# Mutating a nanobody against a thioredoxin domain-containing protein

Our target is a thioredoxin domain-containing protein from Comamonadaceae.

Target sequence: MANASAIEPTVRVVCLCASWCGVCRDFVSQYQETMRATPSVVFDWYDIEDDVERLGDVDVESFPCILIGVQGEPVFFGPITPNRGSLELLIQRAPNMTPLPQSQVDRDRLETILRIK

Starting nanobody, numbered sequentially along the chain: QVQLVESGGGLVQTGDSLRLSCAASGRTFSIKNMGWFRQAPGKERELVAAIWSNGRHTYYADFAKGRFTISRDNAKNMLYLRMSSLKPEDTAVYYCAATTSSNTLRREERYGYWGQGTQVTVSS

A model of the two together, with the target as the first chain:
């Protein structure tokens, strides 16, 4: 078959945060460093309040909240320890993660977020 | 379906402290975030402070930082605003507000439930 070339899964990382949250403000530099170190990954950052028209009303328990998609399928959604190492480890694991189940609360919303732009 | 009733307002002197309370009733399980807003005569209503549904995050307007403390008691369906070092410019009607949106803390237009307000008057 002619599909011999290795195509890495497209990984997209979305950080859901808020400007009024101090942990989020402190995490920005760590996120930017991770982004620069991982040029093959698409990174987005949205403010859950300022960007609500684009995001919809997504239920975020605590910050920073990370959504990761692989080939447009959500594989992770939840809070992380706000440092580069935690984010890098999660990105590293993402291609091997099982997609979130179809019964996941808000799954359609998460898919929509992964398709913004 | 949700009613908010403020209490604790009144006439006080510069430098005094005052505690506002807001009792929520009705379908209170749908309430997420809550906040206090105020409106002085001739001015637009403005956010004073807001608090996340679980109490872990708060937001304060600049004029309120260091003087006002927002808190909530979810078991009693109460919201509080402790105001200290009150100044004449704090004179306003204070409104309790609530939203069912988990995304909203600061945006006034997303608050769907409002109390009738309680007057706070600070004399010099």
């Amino acid at each position: 078959m002619a599909n011999a070339s290795a195509i890495e899964p497209t990984v997209r990382v979305v950080c859901l945060c808020a400007s009024w949250c101090g942990v989020c403000r402190d995490f920005v530099s760590q996120y930017q460093e991770t982004m620069r170190a991982t040029p093959s990954v698409v990174f987005d950052w949205y403010d859950i309040e300022d960007d609500v028209e684009r995001l919809g009303d997504v239920d975020v328990e605590s910050f920073p909240c990370i959504l990761i998609g692989v080939q447009g399928e959500p594989v992770f959604f939840g809070p992380i320890t706000p440092n580069r190492g935690s984010l890098e480890l999660l990105i590293q694991r993402a291609p091997n993660m099982t997609p979130l189940p179809q019964s996941q609360v808000d799954r359609d919303r998460l898919e929509t977020i992964l398709r913004i732009k | 379906q949700v009613q908010l009733v403020e209490s604790g307002g009144g006439l006080v002197q510069t430098g005094d402290s005052l505690r506002l309370s807001c009792a929520a009733s009705g379908r209170t399980f749908s309430i997420k975030n809550m906040g206090w807003f105020r409106q002085a005569p001739g001015k637009e209503r403005e956010l004073v402070a807001a608090i996340w549904s679980n109490g872990r995050h708060t937001y304060y307007a600049d004029f309120a930082k260091g003087r006002f403390t927002i808190s909530r008691d979810n078991a009693k369906n109460m919201l509080y605003l402790r105001m200290s070092s009150l100044k004449p410019e704090d004179t306003a009607v204070y409104y309790c507000a609530a939203t069912t949106s988990s995304n909203t803390l600061r945006r006034e237009e997303r608050y769907g439930y409002w109390g009738q307000g309680t007057q706070v008057t600070v004399s010099s």

Every structure and every effect on binding that we discuss comes from a model's prediction, and none is measured.

## 1. R107E

We begin in the nanobody's CDR3. Arg107 lies against the target's Glu49, hydrogen bonds with it, and forms a salt bridge with the target's Glu53. With glutamate in its place, the design is less likely to bind, by the model. No reliable pose emerges, so we have no new contacts to inspect. Presumably a negative charge is unwelcome among these acidic residues. We keep the starting sequence as the parent.

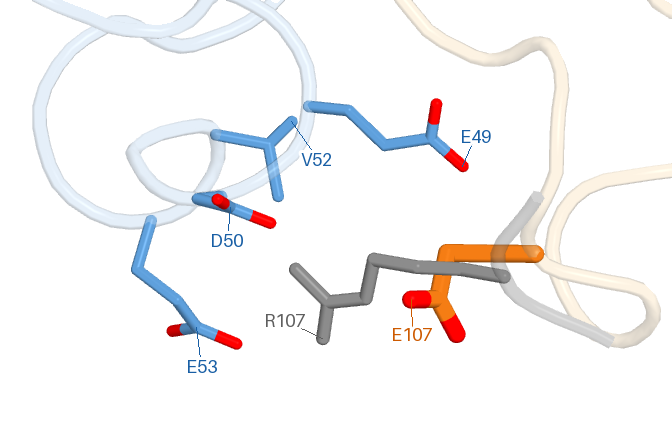
R107E, with the old side chain in gray, the new one in orange, and the target's Glu49, Asp50, Val52 and Glu53 in blue. Each close-up shows one of several predicted models, with close polar atoms joined by dashes; only those that persist from model to model count as bonds in the text.

## 2. S53K

Now look at CDR2, where Ser53 has no lasting contact with the target. The lysine version is expected to be a stronger binder, and it becomes the parent sequence. Lys53 forms a salt bridge with the target's Asp59 and a hydrogen bond to the backbone of its Val60. A long, positive side chain probably reaches partners that serine cannot.

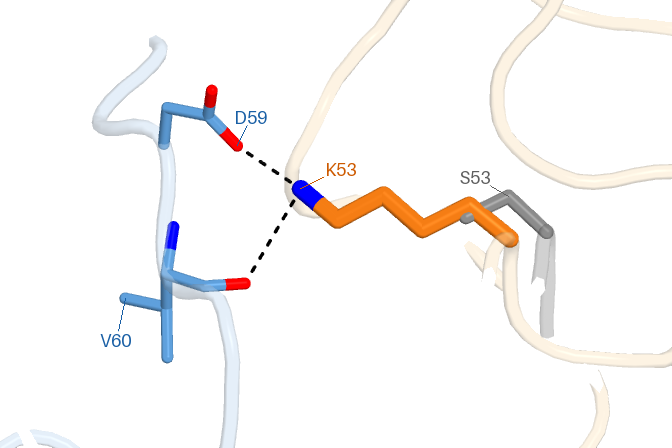
S53K beside the target's Asp59 and Val60.

## 3. E108R

Here we reverse the charge of Glu108, a CDR3 residue that does not hold on to the target. By the model, binding is about as likely as before. Arg108 finds no steady partner either, which suggests that positive charge needs an acidic group within reach to help. The parent sequence stands.

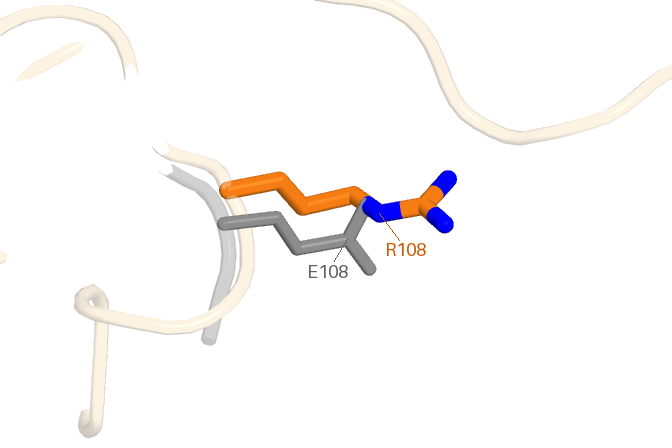
E108R, with no target residue near enough to draw.

## 4. Y59F and N103T

In CDR2, Tyr59 only grazes the target's Trp20. In CDR3, Asn103 packs against the target's Ile48 and Asp57, hydrogen bonds to the backbones of its Ile48 and Gly56, and makes a main-chain bond to Asp57.

Together, these mutations give what is expected to be a stronger binder, and both go forward. Phe59 still just brushes Trp20. Thr103 gives up the bonds to Ile48 and Gly56, but adds packing on the target's Val58 and another hydrogen bond to Asp57. A compact side chain may suit this spot, although we cannot divide the credit between the mutations.

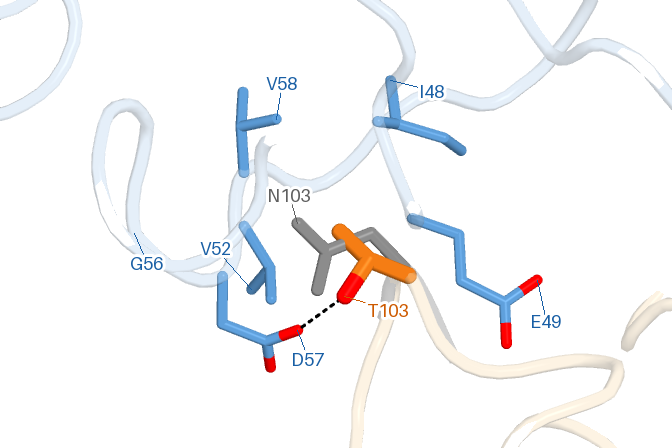
N103T among the target's Ile48, Glu49, Val52, Gly56, Asp57 and Val58.

## 5. W52T and T103Y

Trp52, in CDR2, rests on the target's Trp20, Ile48 and Phe63. Thr103 sits against the target's Ile48, Asp57 and Val58, hydrogen bonded to Asp57. Change both, and the design is far less likely to bind, by the model.

Thr52 reaches only Trp20. Tyr103 trades Val58 for the target's Val52 and loses its main-chain bond to Asp57. Elsewhere, the nanobody's Lys53 lets go of its partners, and its His57 shifts from the target's Phe63 to Cys21. Lost aromatic packing and crowding at 103 could both contribute. We keep neither mutation.

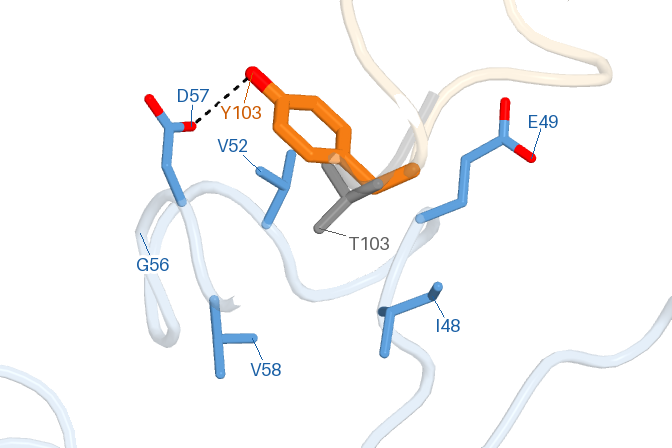
T103Y with the target's Ile48, Glu49, Val52, Gly56, Asp57 and Val58.

## 6. H57Y

His57, also in CDR2, leans on the target's Trp20 and Phe63. With tyrosine here, we have an expected stronger binder and a new parent sequence.

Tyr57 keeps that packing, extends it to the target's Cys21 and Ser62, and hydrogen bonds to the Phe63 backbone. The nanobody's Trp52 gains a bond to the target's Glu61 backbone, and its Arg56 engages Ser62. This closer fit of CDR2 apparently outweighs the salt bridges that the nanobody's Arg106 loses with the target's Glu49 and Asp50.

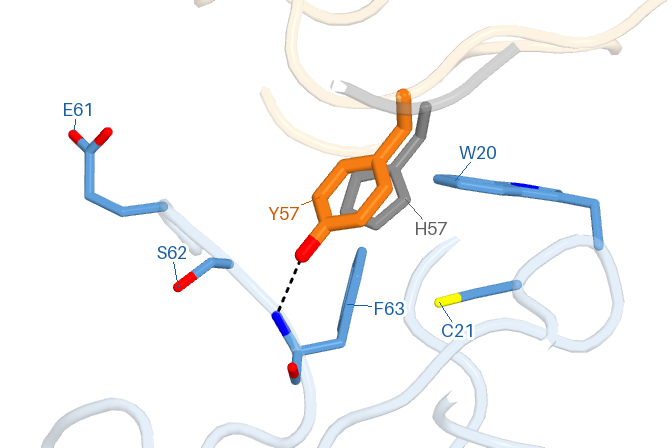
H57Y against the target's Trp20, Cys21, Glu61, Ser62 and Phe63.

## 7. L105R

Back in CDR3, Leu105 packs against the target's Trp20 while its main chain bonds to the target's Glu49. The arginine design is expected to be a much weaker binder, and the model cannot place it with confidence. Even near an acidic residue, this position probably needs a nonpolar side chain against the tryptophan ring. Leucine stays.

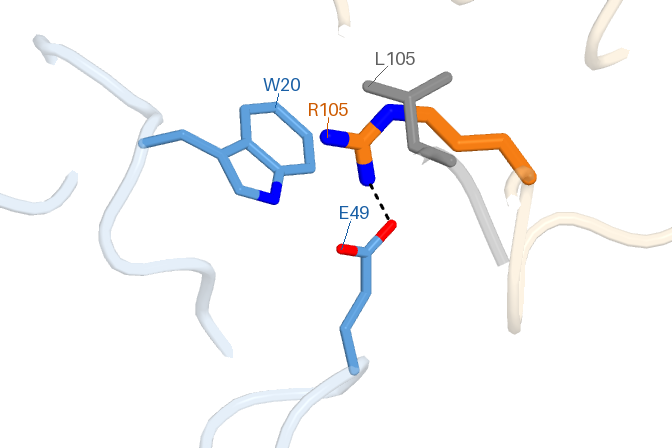
L105R near the target's Trp20 and Glu49.

## 8. T103V

Valine has threonine's shape without its hydroxyl. Recall that the nanobody's Thr103 touches the target's Ile48, Asp57 and Val58, and bonds to Asp57 through both side chain and main chain. Expected binding strength is essentially unchanged, so we retain the parent sequence.

Val103 loses the side-chain bond, keeps the main-chain one and adds packing on the target's Val52, while the nanobody's Arg106 recovers its salt bridges. The hydroxyl seems dispensable, or else these gains offset its loss.

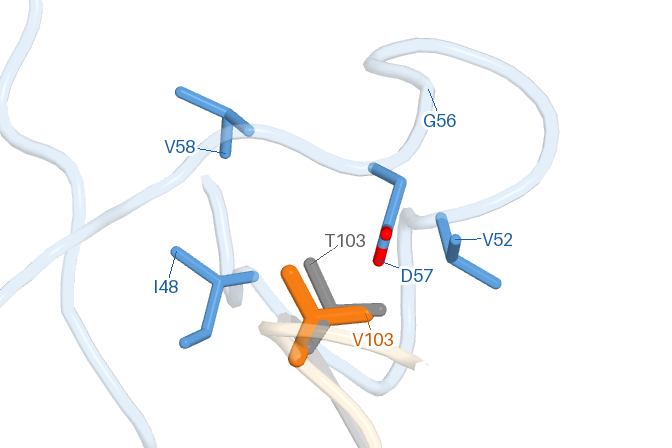
T103V amid the target's Ile48, Val52, Gly56, Asp57 and Val58.

## 9. T103Y

This time tyrosine alone replaces the nanobody's Thr103, with its bonds to the target's Asp57 and packing on Ile48 and Val58. The model finds this design less likely to bind, and we set it aside.

Tyr103 reaches the target's Val52 but makes no hydrogen bond to Asp57. Along CDR3, Ser102 replaces Ser101 in a bond to Asp57, and Arg107 switches its salt bridge from the target's Glu53 to Asp50. The ring is probably too large to let the loop sit as before.

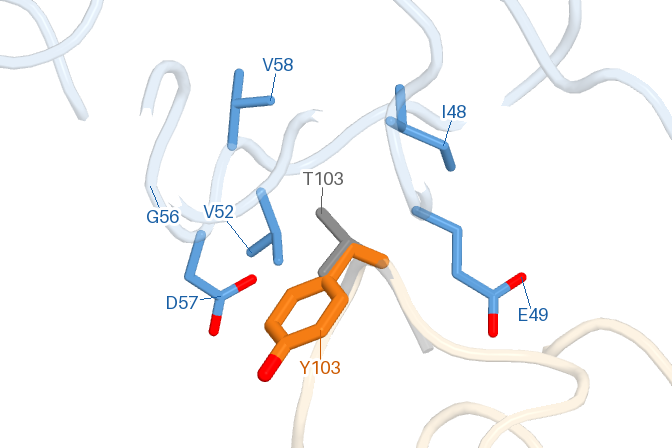
T103Y surrounded by the target's Ile48, Glu49, Val52, Gly56, Asp57 and Val58.

## 10. T104Y

One step along CDR3, Thr104 has only a glancing contact with the target's Glu49. Tyrosine here makes for an expected weaker binder, so threonine remains.

Tyr104 does pack on the target's Val52, and the nanobody's Lys53 gains a salt bridge with the target's Glu61. But the nanobody's Ser102 and Thr103 both lose their main-chain bonds to the target's Asp57. The new contacts seem to come at the cost of the loop's seating.

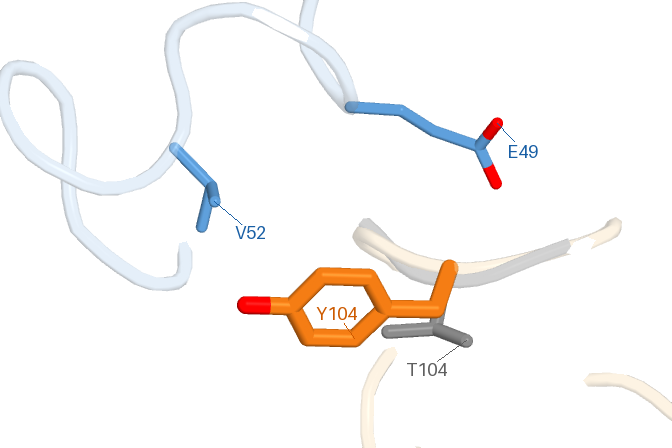
T104Y next to the target's Glu49 and Val52.

## 11. K53S

What happens if we restore serine in place of the nanobody's Lys53, which holds the target's Asp59 and Val60 backbone? By the model, the design is less likely to bind. Ser53 again has no steady contact, and the neighboring Trp52 moves its hydrogen bond from the target's Glu61 to Val60. This supports the idea that lysine's reach and charge matter, and we keep it.

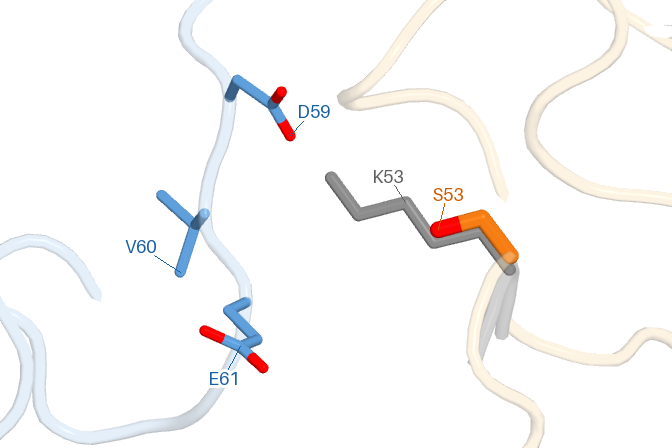
K53S with the target's Asp59, Val60 and Glu61.

## 12. S102W and L105I

In CDR3, Ser102 lies against the target's Asp59 and makes a main-chain bond to its Asp57. Leu105 contacts the target's Trp20 and Glu49. We expect a weaker binder from this pair, and the parent sequence stays.

Both new residues preserve those contacts, and Trp102 adds packing on Asp57. However, the nanobody's Thr103 loses the target's Ile48 and its main-chain bond to Asp57, and the nanobody's Arg56 loses its bond to the target's Ser62. Tryptophan's bulk may displace the loop, but isoleucine could also be responsible.

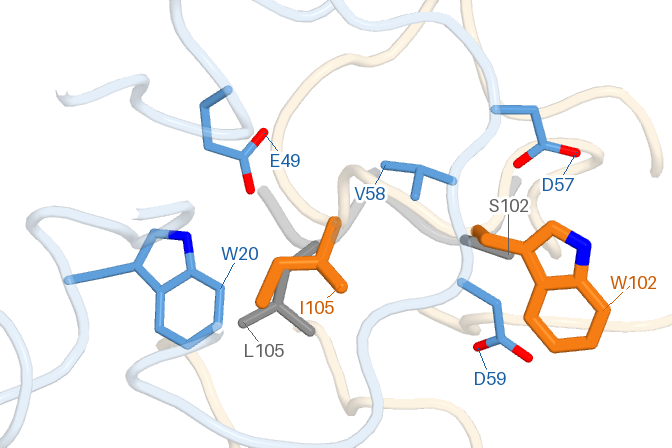
S102W and L105I with the target's Trp20, Glu49, Asp57, Val58 and Asp59.

## 13. T100S

Thr100, in CDR3, scarcely meets the target's Asp57. Removing its methyl group leaves the design about as likely to bind, by the model. Ser100 is just as peripheral, so the methyl probably contributes little. We continue with threonine.

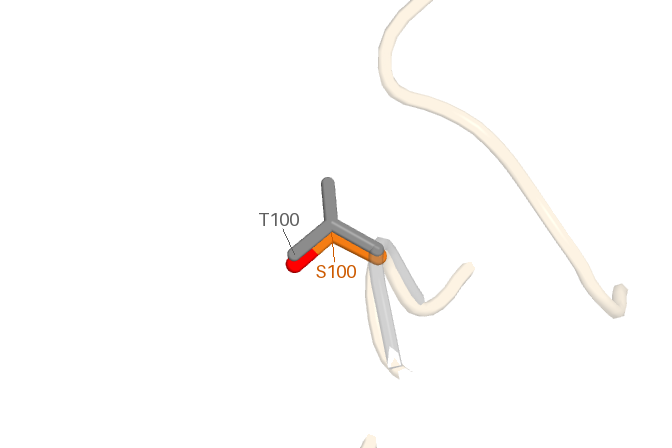
T100S, with no target residue close enough to show.

## 14. Y57W and S102E

The nanobody's Tyr57 covers the target's Trp20, Cys21, Ser62 and Phe63, bonding to the Phe63 backbone. Its Ser102 contacts the target's Asp57 and Asp59. The double mutant is expected to be a weaker binder, and we leave it behind.

Trp57 retains the packing but not the hydrogen bond, and the nanobody's Trp52 and Lys53 lose their bonds to the target's backbone. Glu102 puts a negative charge beside Asp59. Either mutation could explain the result, which comes despite restored salt bridges from the nanobody's Arg106.

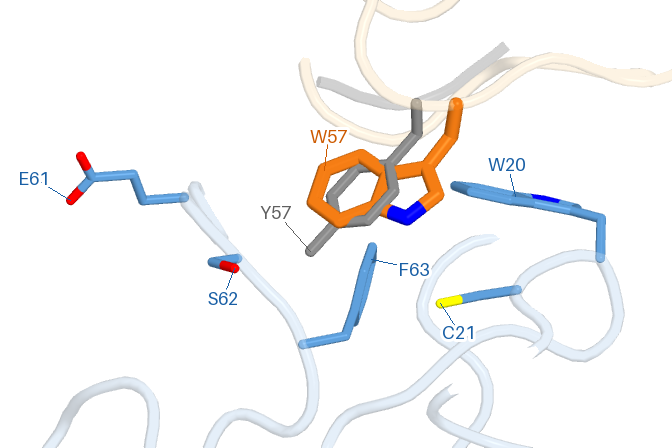
Y57W beside the target's Trp20, Cys21, Glu61, Ser62 and Phe63.

## 15. S102A and T103S

Both of these CDR3 residues make main-chain bonds to the target's Asp57. Ser102 also touches the target's Asp59, while Thr103 packs on its Ile48, Asp57 and Val58. Trimming both yields a design that is more likely to bind, by the model, and it becomes the parent sequence.

Ala102 keeps serine's contacts. Ser103 keeps its hydrogen bonds to Asp57 but packs only on Ile48. These contacts do not explain the gain, and neither mutation is tested alone. Perhaps smaller side chains let the loop settle more easily.

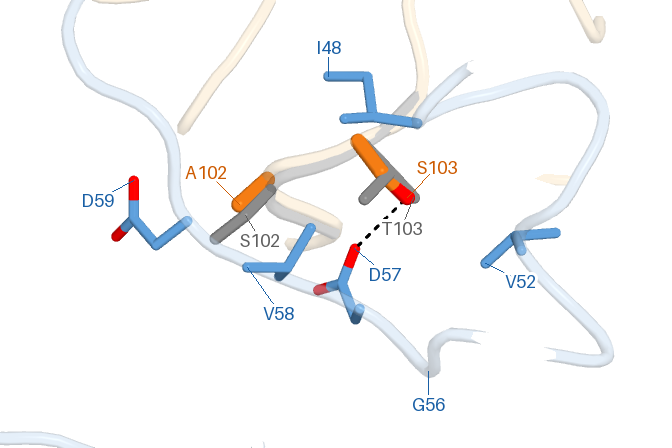
T103S and S102A with the target's Ile48, Val52, Gly56, Asp57, Val58 and Asp59.

## What this target wants

That last design is our best. It carries S53K, H57Y, Y59F, S102A and N103S relative to the start, has a confidently modelled interface, and is expected to be a far stronger binder.

Its sequence: QVQLVESGGGLVQTGDSLRLSCAASGRTFSIKNMGWFRQAPGKERELVAAIWKNGRYTFYADFAKGRFTISRDNAKNMLYLRMSSLKPEDTAVYYCAATTSASTLRREERYGYWGQGTQVTVSS

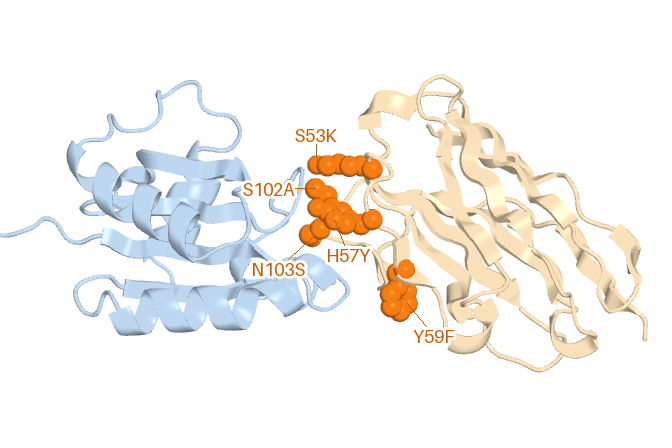
The final complex, with the target in pale blue, the nanobody in pale orange and the mutated side chains as orange spheres.

The predictions favor aromatic and nonpolar cover for the target's Trp20, Ile48 and Phe63. The nanobody supplies this through Trp52, Tyr57 and Leu105, with Tyr57 adding a hydrogen bond to the target's backbone.

They also favor positive charge where it can reach an acidic partner: the nanobody's Lys53 for the target's Asp59, and its Arg107 for the target's Glu53. At nanobody positions 102 and 103, they favor small side chains, with the main chain bonded to the target's Asp57.

What should we avoid? The predictions argue against glutamate at nanobody position 107, arginine at 105, and tyrosine at 103 or 104. Shrinking Trp52, enlarging Tyr57, and placing bulk or negative charge at 102 are also suspect, though we see those only in paired mutations.